Changes to a minibinder against type VI secretion amidase effector protein 4

The target was type VI secretion system (T6SS) amidase effector protein 4 from Gammaproteobacteria, or possibly one domain of it.

Target sequence: MIKFETLWKNYPEDDPCDAKNRDGDKLFGNQCAIRLSTAMKKSGVSFSTFPNKRKCWVHPSEDHILAAAELADWIAKAKMPNMLIIENVTGDKWRSKVESRTGIICFEDYYLRSDGSGGDHIDLWNGKAMTGFGSYLRTRFSIVIPSIWSDLGKSKRIRFFPIS

Starting binder sequence: NLSVKEQLERLIELLTDMIKVITALINFLKTGELDLSGVPGVKAYDEYEFEAKIGPGMSKEAAKLLIKAITEKAVEEVKEFIEKNQ

Predicted complex (target, then binder):
């Protein structure tokens, strides 16, 4: 049984994957899914049922899961004892639906990447905010600054996995 | 429904967190270093949140925008509390 405090303690403060491309640049810039899967693995979660081809190939035993929405889908199907409940909290009032509770939160298609694909985010939710500074400002203070970041309330889907 | 006391306690907590962040941003404008160690609940500098819009790291332009936005939000929250409890 995973406790939120354990996930929070195990959540990496930096990017866990040091993989580089052939030019020596960081292979994965946005590591939100990797950070969460790393925290979950350190907390005793097995990812043996997650498809290996959707994990980082540079660190095959580390369970670096690359896509936020795929990790959320997997959590929803995995039937883990204290993660059986999934709440659809989509909409501009998402924060009021999750405030004061702890767990995992996933925002899907809340911005467009330069290639036109939708951007996703998955993170821990401590009852007030997510883990990173920009995410903290957006969630703790409910700030919307289009020149700096996108509005999470505009996500096409928001899922919350309560974990105490 | 929260009591007036509970609403006030939540507002004070929010404003306190806002002051901590504004202080860190002002110190960044003075020194060039962003020190978030005093902001509970922040685990990391969230580089991916800024890379979509402004690139890695904090810029002076971004810090000024954030201070302004946080200040405006603080005023809005106080006004909403007053209106709700008149």
């Amino acid at each position: 049984m995973i406790k939120f405090e354990t996930l929070w303690k195990n959540y990496p403060e930096d990017d866990p994957c040091d993989a580089k491309n052939r030019d020596g640049d960081k292979l994965f810039g946005n590591q939100c899914a990797i950070r969460l899967s790393t925290a979950m693995k350190k907390s005793g979660v097995s990812f043996s049922t997650f498809p290996n081809k959707r994990k980082c190939w540079v660190h095959p035993s580390e369970d670096h899961i690359l896509a936020a929405a795929e990790l959320a889908d997997w959590i929803a199907k995995a039937k883990m004892p204290n993660m059986l409940i999934i709440e659809n909290v989509t909409g501009d009032k998402w924060r009021s639906k999750v405030e004061s509770r702890t767990g995992i939160i996933c925002f899907e298609d809340y911005y467009l990447r330069s290639d036109g694909s939708g951007g996703d985010h998955i993170d821990l939710w401590n009852g007030k905010a997510m883990t990173g500074f920009g995410s903290y400002l957006r969630t703790r203070f409910s700030i919307v600054i289009p020149s700096i970041w996108s509005d999470l309330g505009k996500s096409k889907r928001i899922r919350f996995f309560p974990i105490s | 429904n929260l009591s007036v006391k509970e609403q006030l306690e939540r507002l004070i907590e929010l404003l306190t967190d806002m002051i901590k962040v504004i202080t860190a941003l002002i110190n960044f404008l003075k020194t060039g270093e962003l020190d978030l160690s005093g902001v509970p609940g922040v685990k990391a500098y969230d580089e991916y949140e800024f890379e979509a819009k402004i690139g890695p790291g904090m810029s002076k332009e971004a810090a000024k925008l954030l201070i302004k936005a946080i200040t405006e939000k603080a005023v809005e929250e106080v006004k909403e509390f007053i209106e709700k409890n008149q």

All structures and outcomes described here were predicted by computation, and none was measured.

Step 1. K53->D left the binder's ranking about the same. The lysine, in the second helix, had rested against target S147 and I148, whereas the shorter, acidic aspartate found no stable partner. Binder E49 lost its salt bridge to target R138, while binder L25 met target F133 and binder E51 hydrogen-bonded to target S150. The lysine appeared dispensable, but the starting design remained the running best.

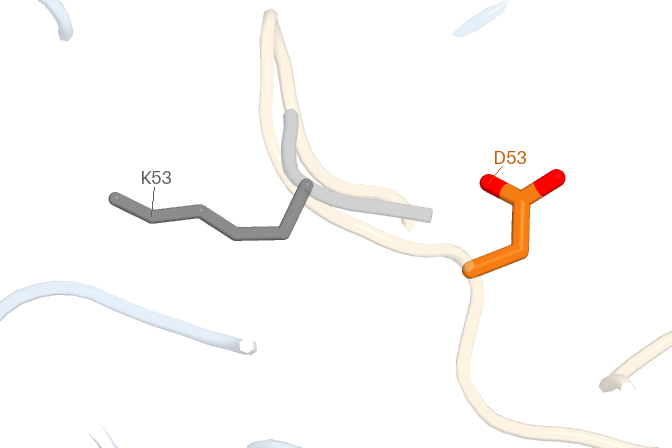
K53->D, with the old binder laid onto the new pose, the old side chain in gray and the new in orange; target residues, blue in the close-ups, are too distant to be drawn here. Dashes in these pictures mark polar contacts in a single prediction; the text goes by what most predictions agree on, which may be fewer bonds.

Step 2. Y48->T made no appreciable difference to the modelled interface. Tyrosine and threonine at this second-helix position both touched target loop residue N30, suggesting that the contact did not need an aromatic ring. Binder A44 gained a backbone hydrogen bond to target T131, and binder D46 a salt bridge to target R35. The change was not kept.

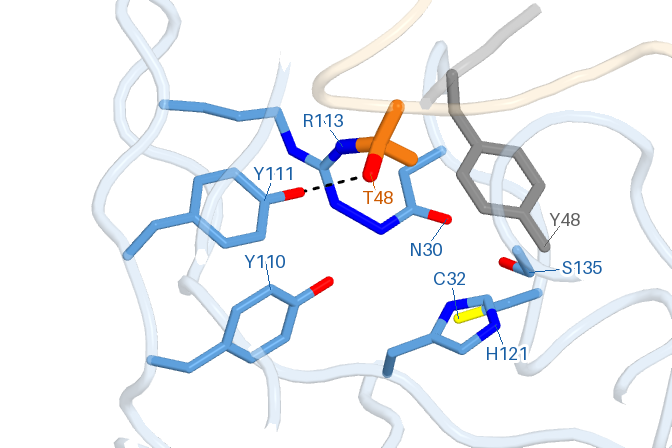
Y48->T, with target N30, C32, Y110, Y111, R113, H121 and S135.

Step 3. E49->Q was predicted to be harmless. The second-helix glutamate had hydrogen-bonded to target S135 and paired with R138, and the neutral glutamine held neither. Binder E51, however, took over the salt bridge to R138 and also touched target Y111, which may have offset the loss. The running best was unchanged.

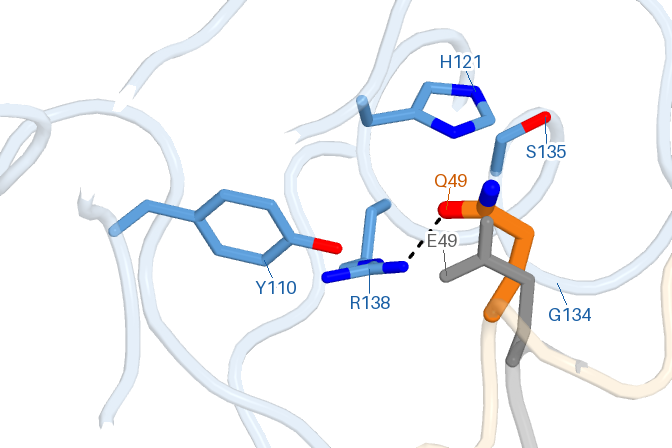
E49->Q, with target Y110, H121, G134, S135 and R138.

Step 4. D17->Q was predicted to weaken binding greatly. In the first helix, the aspartate had formed a salt bridge with target R140 while lying against F141. Glutamine kept the F141 contact and hydrogen-bonded to target Y136, but could not supply a negative charge. The new hydrogen bond seemed a poor substitute for the ion pair, and D17 was retained.

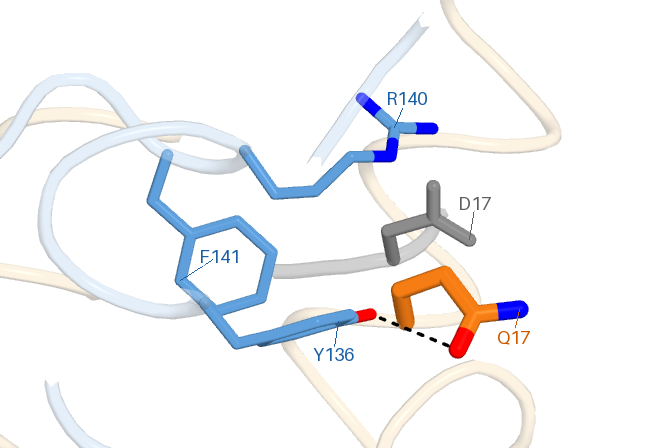
D17->Q, with target Y136, R140 and F141.

Step 5. With I54->F, the modelled interface improved. Both side chains reached from the second helix to I148 in a target loop, and the broader phenylalanine ring may have covered this hydrophobic residue more fully. The backbone hydrogen bond between binder A44 and target T131 also formed, although it had accompanied earlier changes that brought no benefit. This design became the running best.

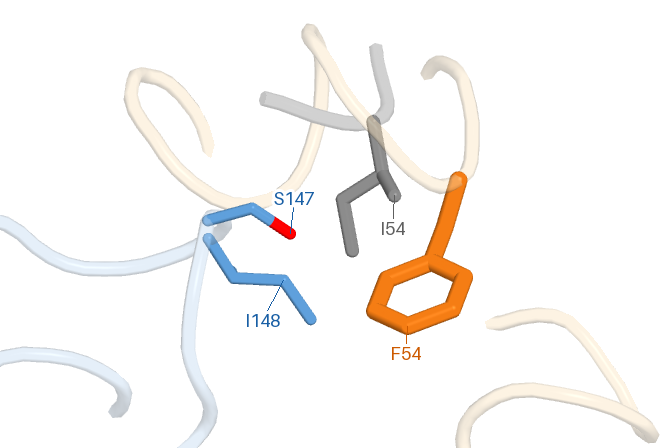
I54->F, with target S147 and I148.

Step 6. K73->L ranked far worse than the running best. The third-helix lysine had touched target S142, and leucine lay against the neighboring I143 instead. Binder L34 gained contact with target F133, and binder D46 a salt bridge to target R35. These contacts did not explain the decline, though a long, charged side chain may suit this site better than a branched hydrophobic one. The change was discarded.

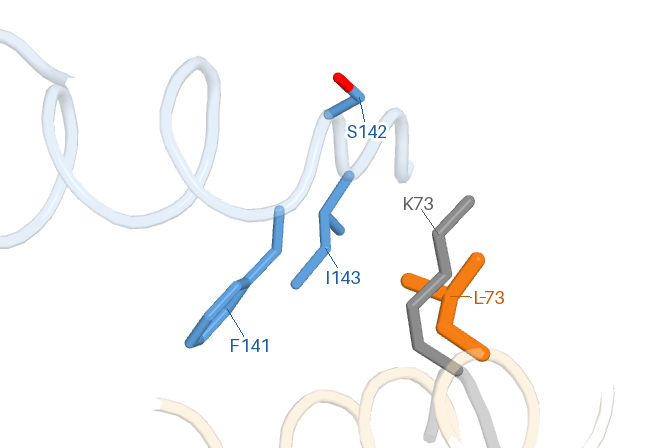
K73->L, with target F141, S142 and I143.

Step 7. L25->A made the binder much less likely to bind, by the model. In the running best, this leucine had lain against target F133, a helix residue enclosed by several hydrophobic binder side chains. Alanine was too short to keep the contact. Binder L66 now touched F133, but the truncation probably left a gap in the pocket or loosened the binder's own core. Leucine stayed.

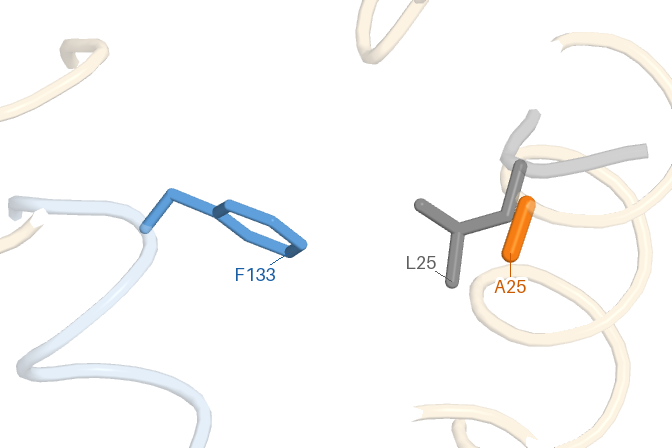
L25->A, with target F133.

Step 8. After M18->F, the ranking was essentially unchanged. Phenylalanine sat against target F141 from the first helix, as methionine had, so either hydrophobic side chain appeared adequate. New contacts elsewhere, from binder D46, E47 and F50 to target R35, W149 and I145 respectively, brought no net gain. The change was not carried forward.

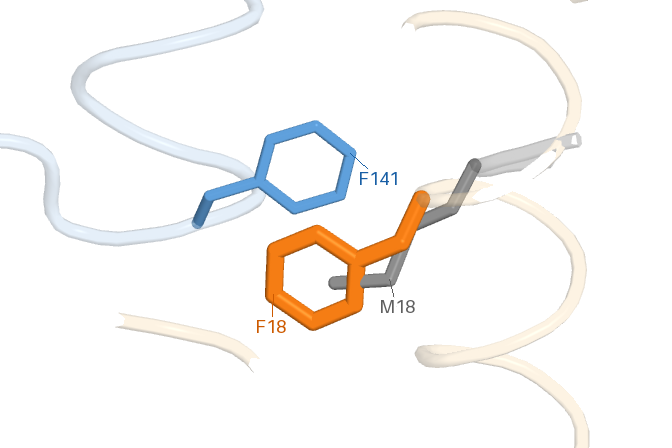
M18->F, with target F141.

Step 9. The change L36->M was predicted to be harmful. Both residues touched target F133 from the loop after the binder's first helix. Binder L66 gained contact with F133, and binder K73 lost contact with target S142. The contacts gave no clear cause, but branched leucine may have fitted the ring more snugly than flexible methionine. L36 was kept.

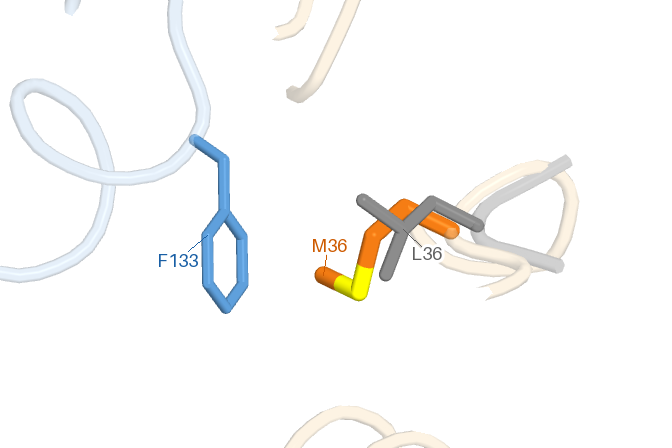
L36->M, with target F133.

Step 10. A44->H was predicted to strengthen binding. In the same binder loop, alanine had touched target E13 and made backbone hydrogen bonds to T131 and F133. Histidine kept the E13 contact and the F133 bond, and extended across target Y11, R35, T131 and G132. It hydrogen-bonded to T131 and to the backbone of G132, although the backbone-to-backbone bond with T131 was gone. A polar ring able to fill space and form hydrogen bonds probably suited this largely polar patch. The design, now carrying A44->H + I54->F, became the running best.

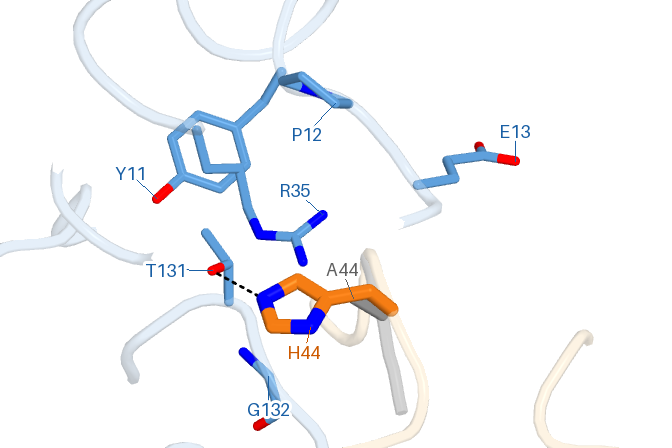
A44->H, with target Y11, P12, E13, R35, T131 and G132.

Step 11. K53->A ranked better. The lysine had touched target I148, whereas alanine lay against W149. Binder D46 also settled against target G132 and hydrogen-bonded to the side chain and backbone of S135. Aspartate at position 53 had been neutral in step 1, albeit in the starting design, so removing the positive charge was probably not the whole explanation. A small nonpolar residue may have let the second helix sit more comfortably by the tryptophan. The change joined the running best.

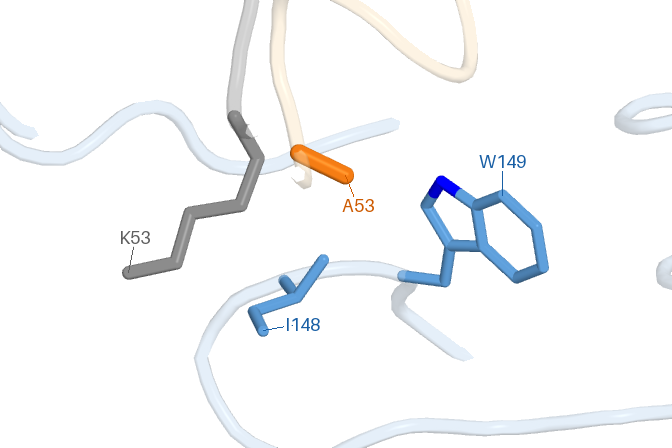
K53->A, with target I148 and W149.

Step 12. With D17->S, the modelled interface deteriorated. Serine still touched target F141 but lost the salt bridge to R140, and a new contact between binder H44 and target Y11 did not compensate. Together with step 4, this showed two neutral polar residues of different lengths falling short, which pointed to the charge as the useful feature. Aspartate was again retained.

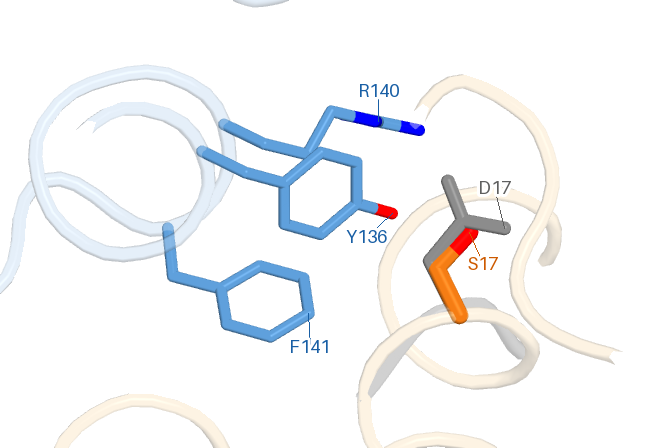
D17->S, with target Y136, R140 and F141.

Step 13. L14->M had no notable effect on predicted binding. From the first helix, methionine lay against target R140 and F141 just as leucine had, and the other contacts were undisturbed. The site seemed to accept either shape of aliphatic side chain, and the running best stood.

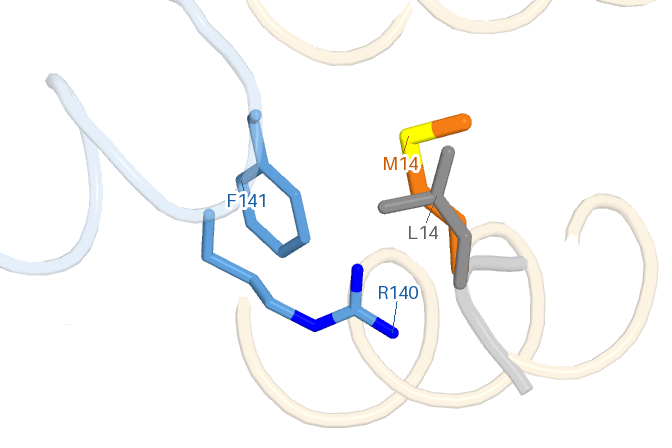
L14->M, with target R140 and F141.

Step 14. L14->A ranked about level with the running best. Alanine only grazed target R140 and F141, giving up most of the leucine's packing without an evident cost. With step 13, this suggested that position 14 contributed little, perhaps because binder M18, V21 and I70 also covered F141. The change was not adopted.

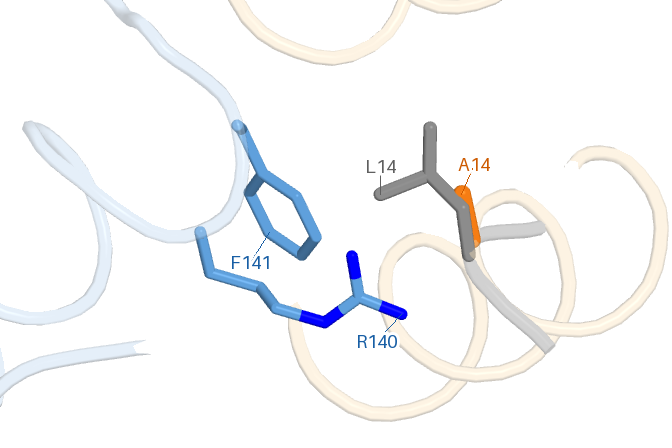
L14->A, with target R140 and F141.

Step 15. E47->I was predicted to be neither helpful nor harmful. At the start of the second helix, glutamate had paired with target K26 but also lay near the like-charged D15. Isoleucine gave up both the attraction and the repulsion, and touched target F133 instead. Binder D46 exchanged its hydrogen bonds to target S135 for a backbone bond to G134. Gains and losses may have cancelled, and E47 remained.

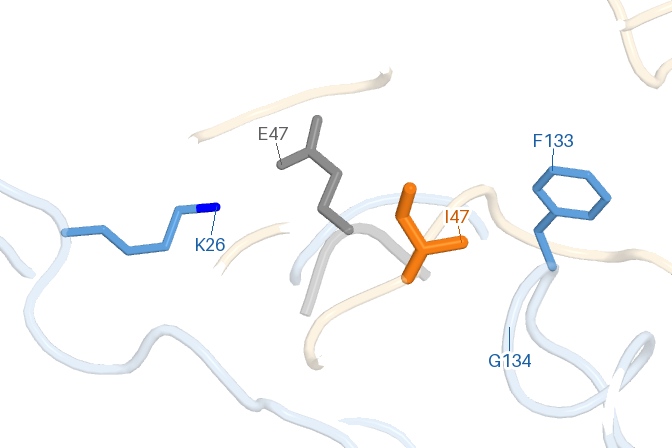
E47->I, with target K26, F133 and G134.

Step 16. K43->S was predicted to weaken binding sharply. From the binder loop, the lysine had stretched along target W8, Y11 and T131 and hydrogen-bonded to the backbone of W8. Serine preserved only the backbone-to-backbone bond with T131, and binder D46 lost its bond to the backbone of target S135. The lysine's length, which offers both packing surface and a distant hydrogen-bond donor, probably helped anchor the loop. The change was rejected.

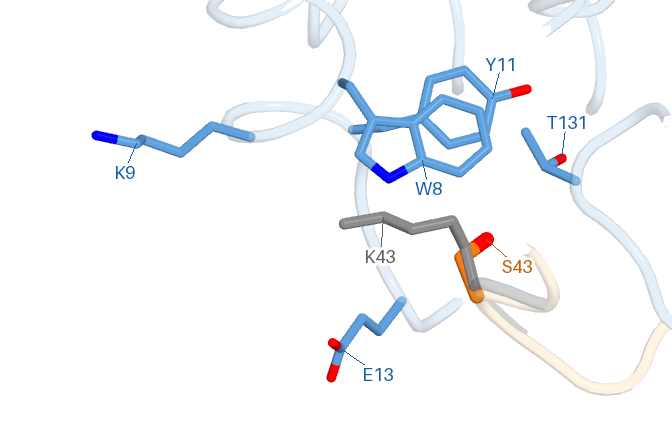
K43->S, with target W8, K9, Y11, E13 and T131.

The best design overall was that of step 11, carrying A44->H + K53->A + I54->F. It ranked far better than the starting design, and its interface was predicted with confidence.

Final binder sequence: NLSVKEQLERLIELLTDMIKVITALINFLKTGELDLSGVPGVKHYDEYEFEAAFGPGMSKEAAKLLIKAITEKAVEEVKEFIEKNQ

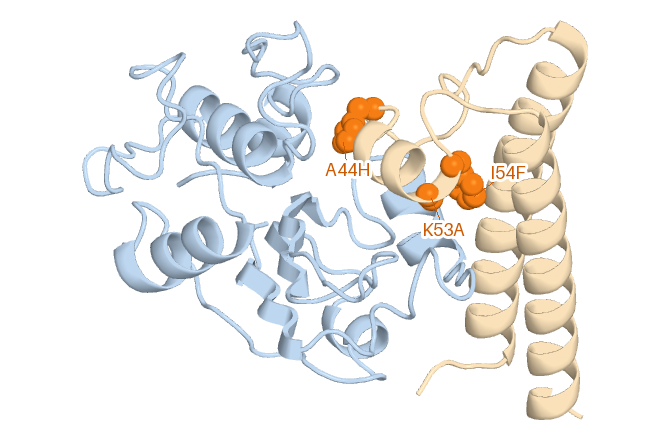
The whole final complex, with the target in pale blue, the binder in pale orange and the side chains that differ from the start as orange spheres.

Against this target, the predictions favored hydrophobic cover for the helix bearing F133, Y136, L137 and F141. Around F133, they preferred leucine to alanine at binder position 25 and to methionine at 36, while binder V21, V42, Y45 and F50 also met the ring but were not varied. At target I148 and W149, they favored an aromatic residue at binder position 54 beside a small nonpolar one at 53.

The favored polar anchors were binder D17 opposite target R140, the long K43 reaching target W8 and Y11, and H44 hydrogen-bonding to target T131 and G132. Lysine was also preferred at binder position 73, near target S142 and I143, for reasons that remained unclear. Binder positions 14, 18, 47, 48 and 49 tolerated the changes tried. By the model, the changes most to be avoided were neutralizing D17, shortening L25 or K43, and replacing K73 with leucine.